# Side-chain swaps in an antibody Fv against an ArsR-type domain

The target is an HTH arsR-type domain-containing protein from Actinomycetes.

Target sequence: MLADPTRLQLAGLLLDEEQSVSELATQLGKPVPAVSQHLAKMRMARLVTTRKVGTSVLYRVENGHVRQLVIDTIGHVEHLLDDVPAHHRAEGSAS

Starting Fv: VH: EVQLVESGAEVKKPGSSVKVSCMASGGTFLLYSYSWVRQAPGQGLEWMGGINALLGTANYAQKFQGRVTITADASTSTVYMELSSLRSEDTAVYYCARSYGYASPRYPAAGLGVWGQGTTVTVSS VL: QSALTQPASLSGSPGQSITISCSGSSSNIGYGDYVSWYQQHPGKAPKLIIYDVSKRPSGVSDRLSGSKSGTTASLTISGLQAEDEADYYCSSAAGDGTAVFGGGTKLTVL

Modelled complex:
Amino acid sequence: MLADPTRLQLAGLLLDEEQSVSELATQLGKPVPAVSQHLAKMRMARLVTTRKVGTSVLYRVENGHVRQLVIDTIGHVEHLLDDVPAHHRAEGSAS
Amino acid sequence: EVQLVESGAEVKKPGSSVKVSCMASGGTFLLYSYSWVRQAPGQGLEWMGGINALLGTANYAQKFQGRVTITADASTSTVYMELSSLRSEDTAVYYCARSYGYASPRYPAAGLGVWGQGTTVTVSS
Amino acid sequence: QSALTQPASLSGSPGQSITISCSGSSSNIGYGDYVSWYQQHPGKAPKLIIYDVSKRPSGVSDRLSGSKSGTTASLTISGLQAEDEADYYCSSAAGDGTAVFGGGTKLTVL
Repeated sequence: MLADPTRLQLAGLLLDEEQSVSELATQLGKPVPAVSQHLAKMRMARLVTTRKVGTSVLYRVENGHVRQLVIDTIGHVEHLLDDVPAHHRAEGSAS
Repeated sequence: EVQLVESGAEVKKPGSSVKVSCMASGGTFLLYSYSWVRQAPGQGLEWMGGINALLGTANYAQKFQGRVTITADASTSTVYMELSSLRSEDTAVYYCARSYGYASPRYPAAGLGVWGQGTTVTVSS
Repeated sequence: QSALTQPASLSGSPGQSITISCSGSSSNIGYGDYVSWYQQHPGKAPKLIIYDVSKRPSGVSDRLSGSKSGTTASLTISGLQAEDEADYYCSSAAGDGTAVFGGGTKLTVL
């Protein structure tokens, strides 16, 4: 689920803040229907949940366990970038 | 534990460009947003622009739009700011700063919790 | 002129409380809850003391508190101490994905 770049970005955007689909779409520079489809898949996988506020639907990460999973996934992706020898030795893997 | 280390002081002529680097250590680079804030001698703080590391998207203050470019390189955990068409008024200390909590992707300058030491850029003829 | 207006200077005596105002508009302070405050001692980088209007980063004294009403944010420092003598800046996100700083307030502790 989080192997998809767009879904990883959506999960990152939701770490510490609830957001509507239109707010997320603006930040990603993607059409609302495309973002909504990603969020629906993430909701089915129990990575995100929703809360109604008036006529708006706000998305958030499902719970603290998922929040930590997203943090660890982003850290892993960054670690893979640090291991690429194309530029410099990175400190991310040495700590 | 978390540090932002900026590149060294620069002396530049009017009309030239400067590129300042900001290397982040400690923590996960992609989880945060980064801003550039300058301070002219005896003056206040001025937000120039910021970048969300995960999205790779930058936003700029209108005053600097067209002259400033902010980029990030996750493989080296480094953020860059390039300011072109330098004038004497651009003489300032240039700070990089990182968001306090995990990225607020909507507002790069909201809550800048970690600051670099500042890079002095002097523009003189 | 700065989009956020702060008094240029304020003074107080040790032990007093003082409040620094930061006046903006509906497009910045009034837009959301993204107001921050910074303390800067001479020759030093700024230090974040308040974020999200009223929250303190880890390690910041509970003598410092933040609030807002409408388009005006406020920083209150209670029990003034000599170390509180510094420049103070407010900042706010704007609705267009940018941010602004206030012009700064020099606080003197007499």

The site combines helical hydrophobic residues (L13, L28, I71, I74), nearby glutamates (E23, E78) and a largely acidic loop from L15 to Q19. Binder residues carry a VH or VL label, and unlabelled residues are the target's. Numbering runs sequentially along each chain.

All structures and binding effects here are computed predictions, not experimental measurements. Each candidate is built on the current lead, initially the starting Fv, and compared with it.

## 1. VH L55I + P105R

The candidate with VH L55I + P105R is expected to be a much stronger binder, and becomes the current lead. In CDR-H2, isoleucine keeps the leucine's contacts with Q9 and L13 and also reaches L28. In CDR-H3, arginine gives up the proline's contact with L13 and only grazes E17, Q19 and Q27, while VH R106 leaves Q27. Better hydrophobic fit and positive charge near an acidic loop may both help, but their effects cannot be separated.

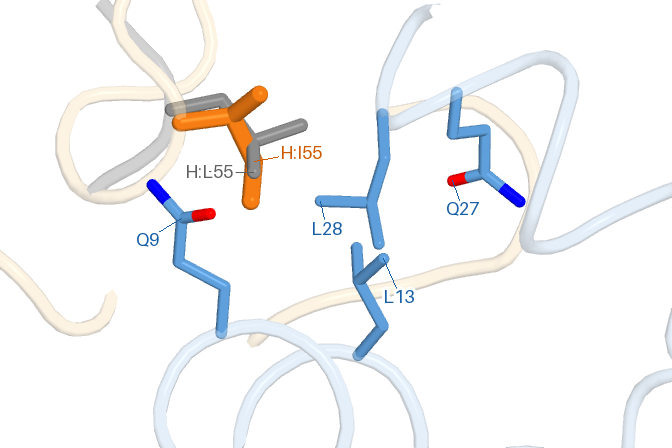
VH L55I beside Q9, L13, Q27 and L28, with the old side chain gray, the new one orange and target residues blue. Throughout, dashed lines are the polar contacts of just the one model drawn; the text goes by what most predictions agree on, which may be fewer bonds.

## 2. VH L30N

VH L30N, in CDR-H1, is expected to give a weaker binder. Leucine rests against I74 and E78 and hydrogen-bonds to E78 through its backbone. Asparagine keeps the E78 contacts but loses I74, probably because a polar amide suits that hydrophobic surface poorly. New contacts from VH L54 and VH I55 do not compensate.

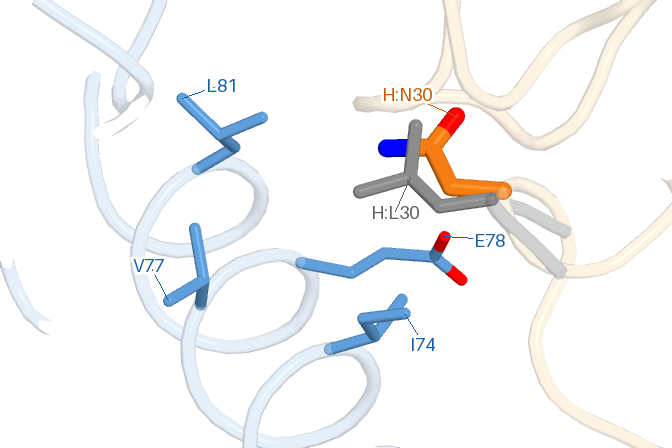
VH L30N with I74, V77, E78 and L81.

## 3. VH I55F

With VH I55F, a much weaker binder is expected. Phenylalanine meets Q9, L13 and L28 just as isoleucine does, and VH R106 regains Q27, but VH L54 loses its backbone hydrogen bond to Q9. The larger ring may displace the neighbouring backbone.

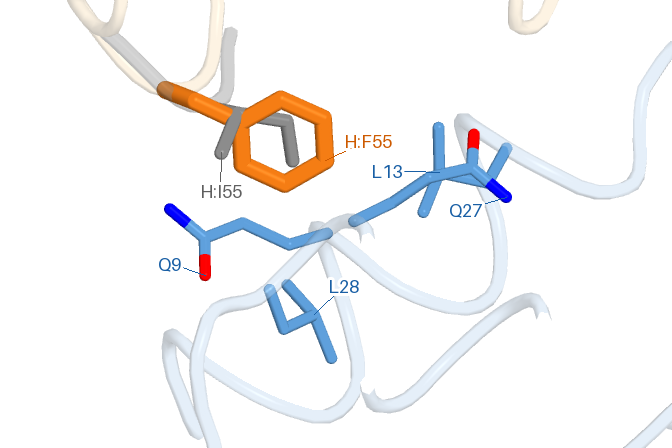
VH I55F with Q9, L13, Q27 and L28.

## 4. VH T28N

The expected result of VH T28N is a weaker binder. This CDR-H1 threonine sits against I74 and E78. Asparagine exchanges that packing for a backbone hydrogen bond to E78, and VH S104 picks up D16. Threonine's methyl-bearing branch seems to suit the helix surface better.

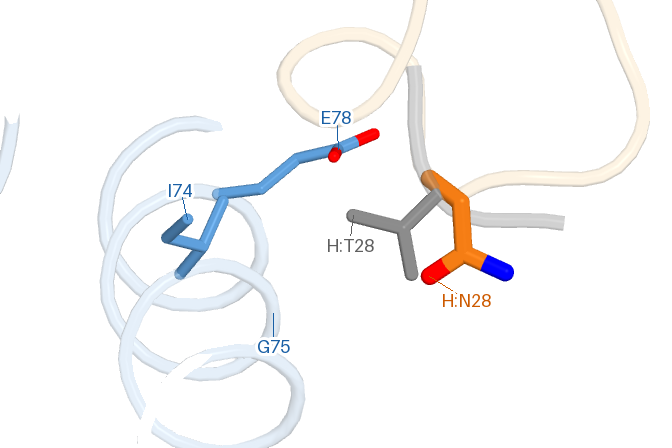
VH T28N with I74, G75 and E78.

## 5. VL Y34F

VL Y34F is expected to bind about as strongly as the current lead, and is not kept. Both tyrosine and phenylalanine only brush E17 from CDR-L1, so the hydroxyl appears to add little in this setting.

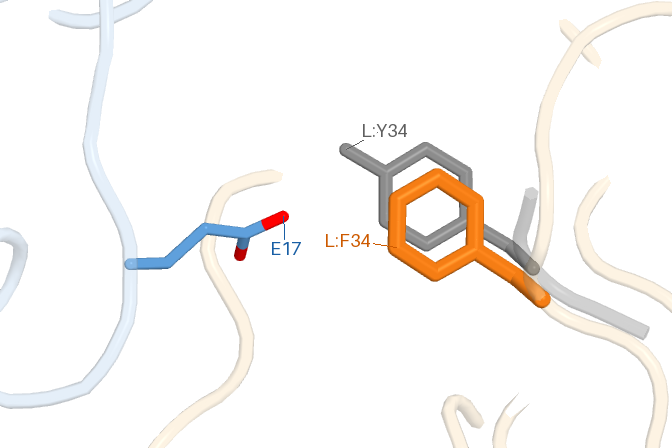
VL Y34F with E17.

## 6. VH F29E

VH F29E yields what is expected to be a much weaker binder. This CDR-H1 position hydrogen-bonds to E78 through its backbone before and after the swap. Glutamate, however, puts a negative charge close to E78, and repulsion probably adds to any cost of removing the ring.

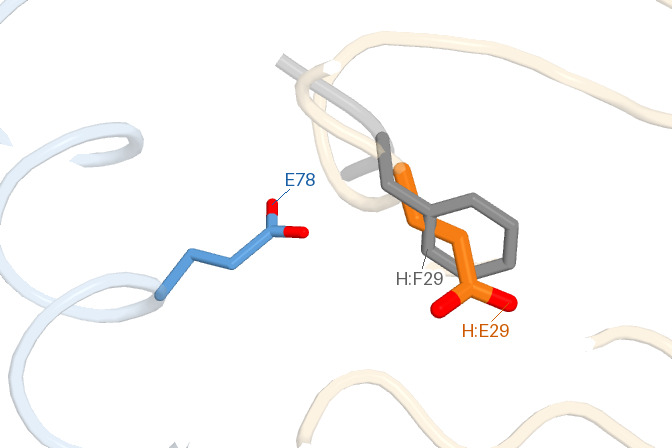
VH F29E with E78.

## 7. VH S104G

A stronger binder is expected from VH S104G, which joins the current lead. The CDR-H3 serine makes only glancing contact with L13, E17 and Q19, whereas glycine forms backbone-to-backbone hydrogen bonds with D16 and E17. With no side chain and greater torsional freedom, it plausibly lets the loops lie closer together.

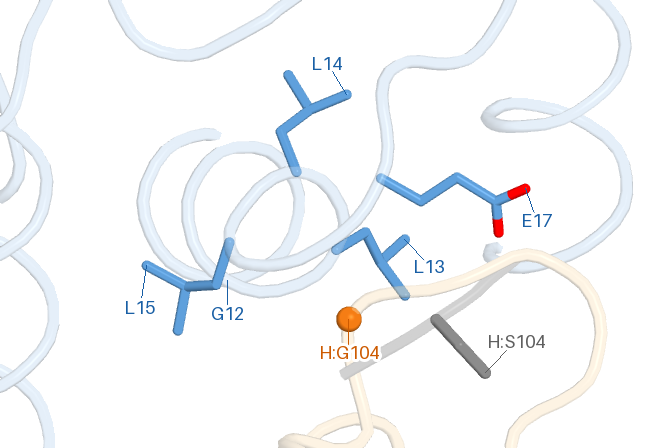
VH S104G with G12, L13, L14, L15 and E17.

## 8. VH A103E + VL Y34E

Together, VH A103E + VL Y34E are expected to make a much weaker binder. VH 103 goes from skimming L13 to skimming D16. VL Y34, which in the current lead lies against E17 and hydrogen-bonds to it, becomes a like charge beside it. VH G104 loses its backbone bonds, and VH Y102 its packing against D16. Acids probably suit this acidic loop poorly, though neither swap is tested alone.

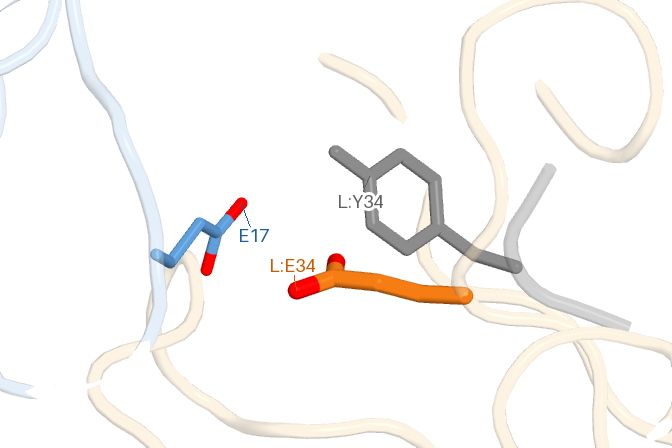
VL Y34E with E17.

## 9. VH A53T

The VH A53T candidate is expected to be a weaker binder. Neither residue at this CDR-H2 position touches the target consistently. Yet VH L30 loses I74 and VH G104 loses its bonds to D16 and E17, while framework VH S75 gains a hydrogen bond to R89. The effect looks indirect, perhaps a shift of the loops around the bulkier threonine.

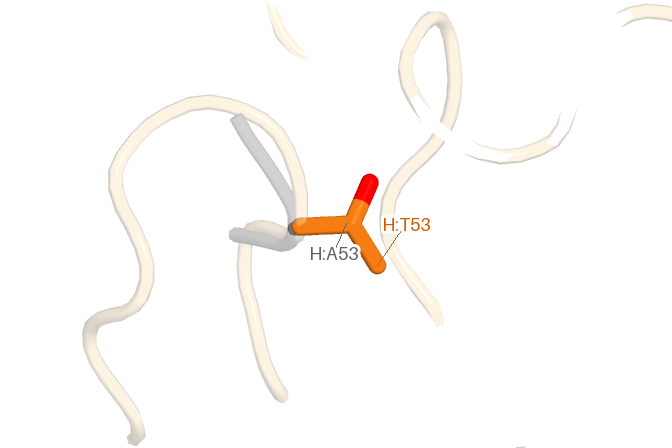
VH A53T, with no target residue near enough to draw.

## 10. VH G104A

After VH G104A, the Fv is expected to be a weaker binder. Alanine settles against L13, but the backbone bonds to D16 and E17 disappear and VH Y102 loses L15. As with serine, even a small side chain seems to prevent the close backbone approach.

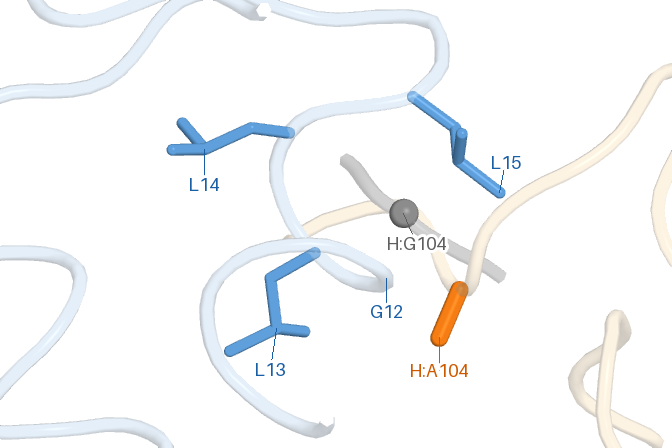
VH G104A with G12, L13, L14 and L15.

## 11. VH F29Y

For VH F29Y, the expectation is a weaker binder. The backbone bond to E78 persists, while VH L54 loses contact with I74. The added hydroxyl may disturb how the loops sit together, but the contacts at VH 29 itself offer no explanation.

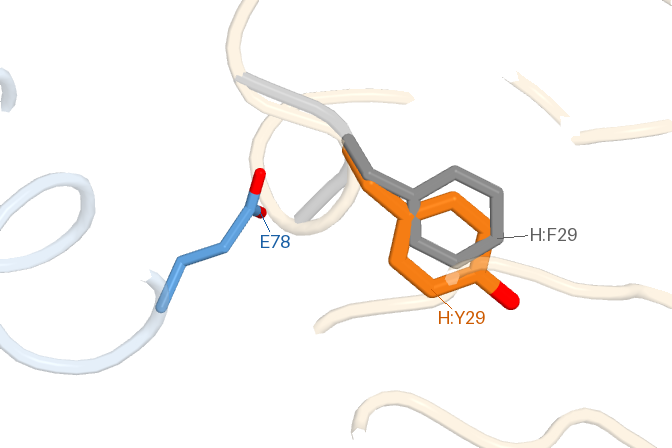
VH F29Y with E78.

## 12. VH F29W + I55P

Combining VH F29W + I55P is expected to produce a much weaker binder. Tryptophan retains the backbone bond to E78, while proline keeps Q9 but loses L13 and L28. The backbone bonds of VH L54 and VH G104 also go, although VH T57 gains a hydrogen bond to the Q27 backbone. Proline may distort CDR-H2, but tryptophan's share of the effect is unknown.

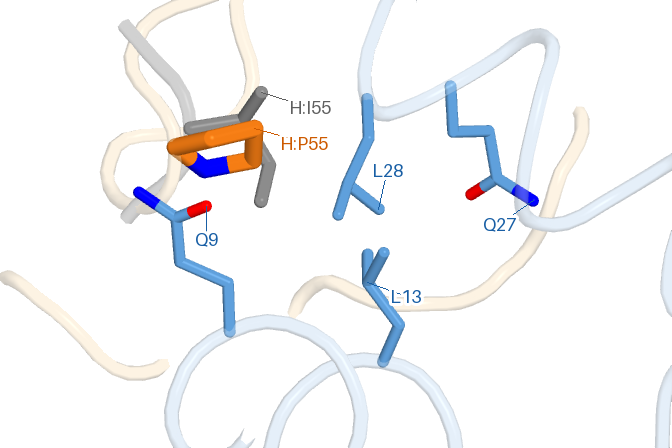
VH I55P with Q9, L13, Q27 and L28.

## 13. VH G104W

VH G104W is expected to be a much weaker binder. Tryptophan forfeits glycine's backbone bonds and finds no lasting contact of its own. VH Y102 no longer lies against L15 and D16, and VH R106 loses its backbone bond to E17. The bulky indole probably pushes CDR-H3 away from the target loop.

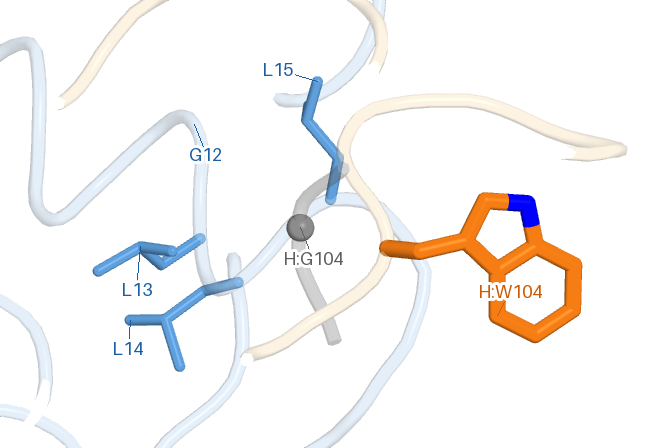
VH G104W with G12, L13, L14 and L15.

## 14. VH F29K

A weaker binder is the expected outcome of VH F29K. Lysine keeps the backbone bond to E78 and adds packing and a salt bridge there, while VH T28 reaches G75. These gains do not explain the result. Since glutamate and tyrosine also fall short, phenylalanine may help shape CDR-H1 from within.

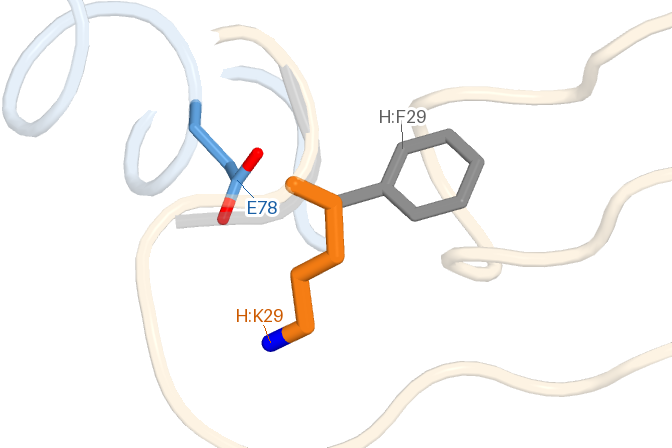
VH F29K with E78.

## 15. VH L30G

VH L30G leaves the Fv a weaker binder by prediction. Glycine preserves the backbone bond to E78 but none of leucine's packing against I74 and E78. Elsewhere, VH L54 trades packing on Q9 and I74 for L13, VH Y102 loses R67, VH I55 reaches Q27 and VH G104 bonds to Q19. As with asparagine, the missing hydrophobic contact is a likely cause.

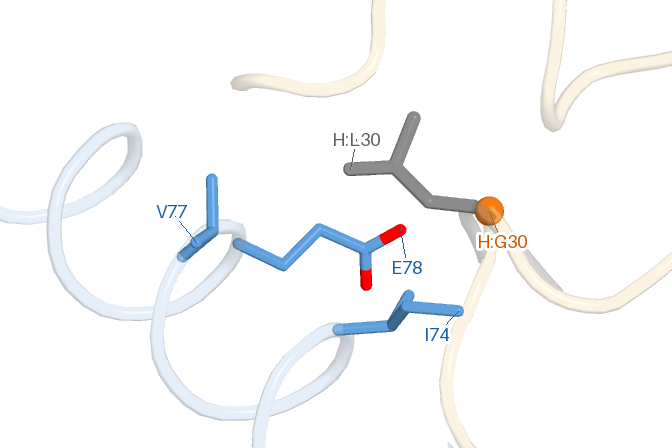
VH L30G with I74, V77 and E78.

## 16. VH T57K

With VH T57K, the candidate is expected to be a stronger binder, and the swap is kept. The CDR-H2 threonine grazes Q27, and lysine only lightly touches T26, Q27 and G29. Such faint contacts do not account for the gain, although longer-range attraction to the acidic site might contribute.

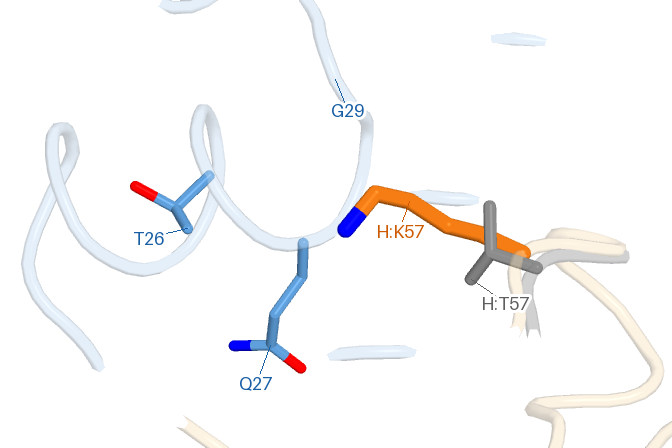
VH T57K with T26, Q27 and G29.

## The final design

The best design carries VH L55I + T57K + S104G + P105R and is expected to be a much stronger binder than the starting Fv. Its interface is modelled with confidence.

Final Fv: VH: EVQLVESGAEVKKPGSSVKVSCMASGGTFLLYSYSWVRQAPGQGLEWMGGINALIGKANYAQKFQGRVTITADASTSTVYMELSSLRSEDTAVYYCARSYGYAGRRYPAAGLGVWGQGTTVTVSS VL: QSALTQPASLSGSPGQSITISCSGSSSNIGYGDYVSWYQQHPGKAPKLIIYDVSKRPSGVSDRLSGSKSGTTASLTISGLQAEDEADYYCSSAAGDGTAVFGGGTKLTVL

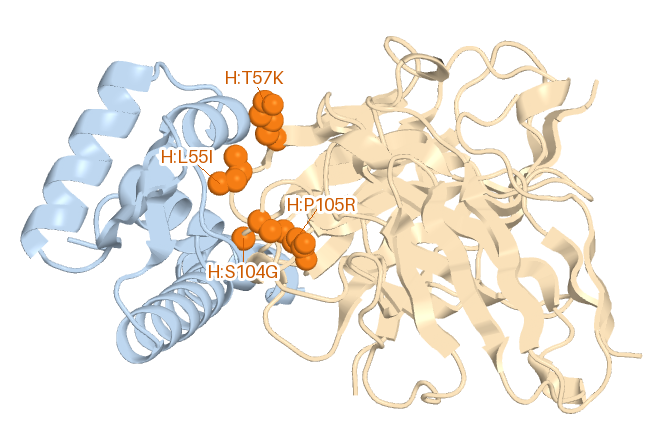
The final complex, with the target pale blue, the binder pale orange and side chains that differ from the start as orange spheres.

## What the target wants

Along the helices, the predictions favor well-fitted nonpolar contact. VH T28, L30, L31 and L54 gather around I74, VH I55 covers Q9, L13 and L28, and VH Y102 spans L15, D16, R67 and I71. Threonine is preferred at VH 28, leucine at VH 30 and isoleucine over phenylalanine at VH 55. E78 accepts backbone hydrogen bonds from VH F29 and L30.

At the acidic loop, the predictions favor glycine at VH 104 for backbone pairing with D16 and E17. In the final model, VH R105 and R106 form salt bridges with E17, VH R106 also pairs with E23, and VL Y34 hydrogen-bonds to E17. Lysine is favored over threonine at VH 57, on the edge of the site.

They disfavor acids facing E17 or E78, side chains at VH 104 and loss of hydrophobic contact with I74. They also argue for keeping VH F29 and A53, whose side chains seem to matter indirectly.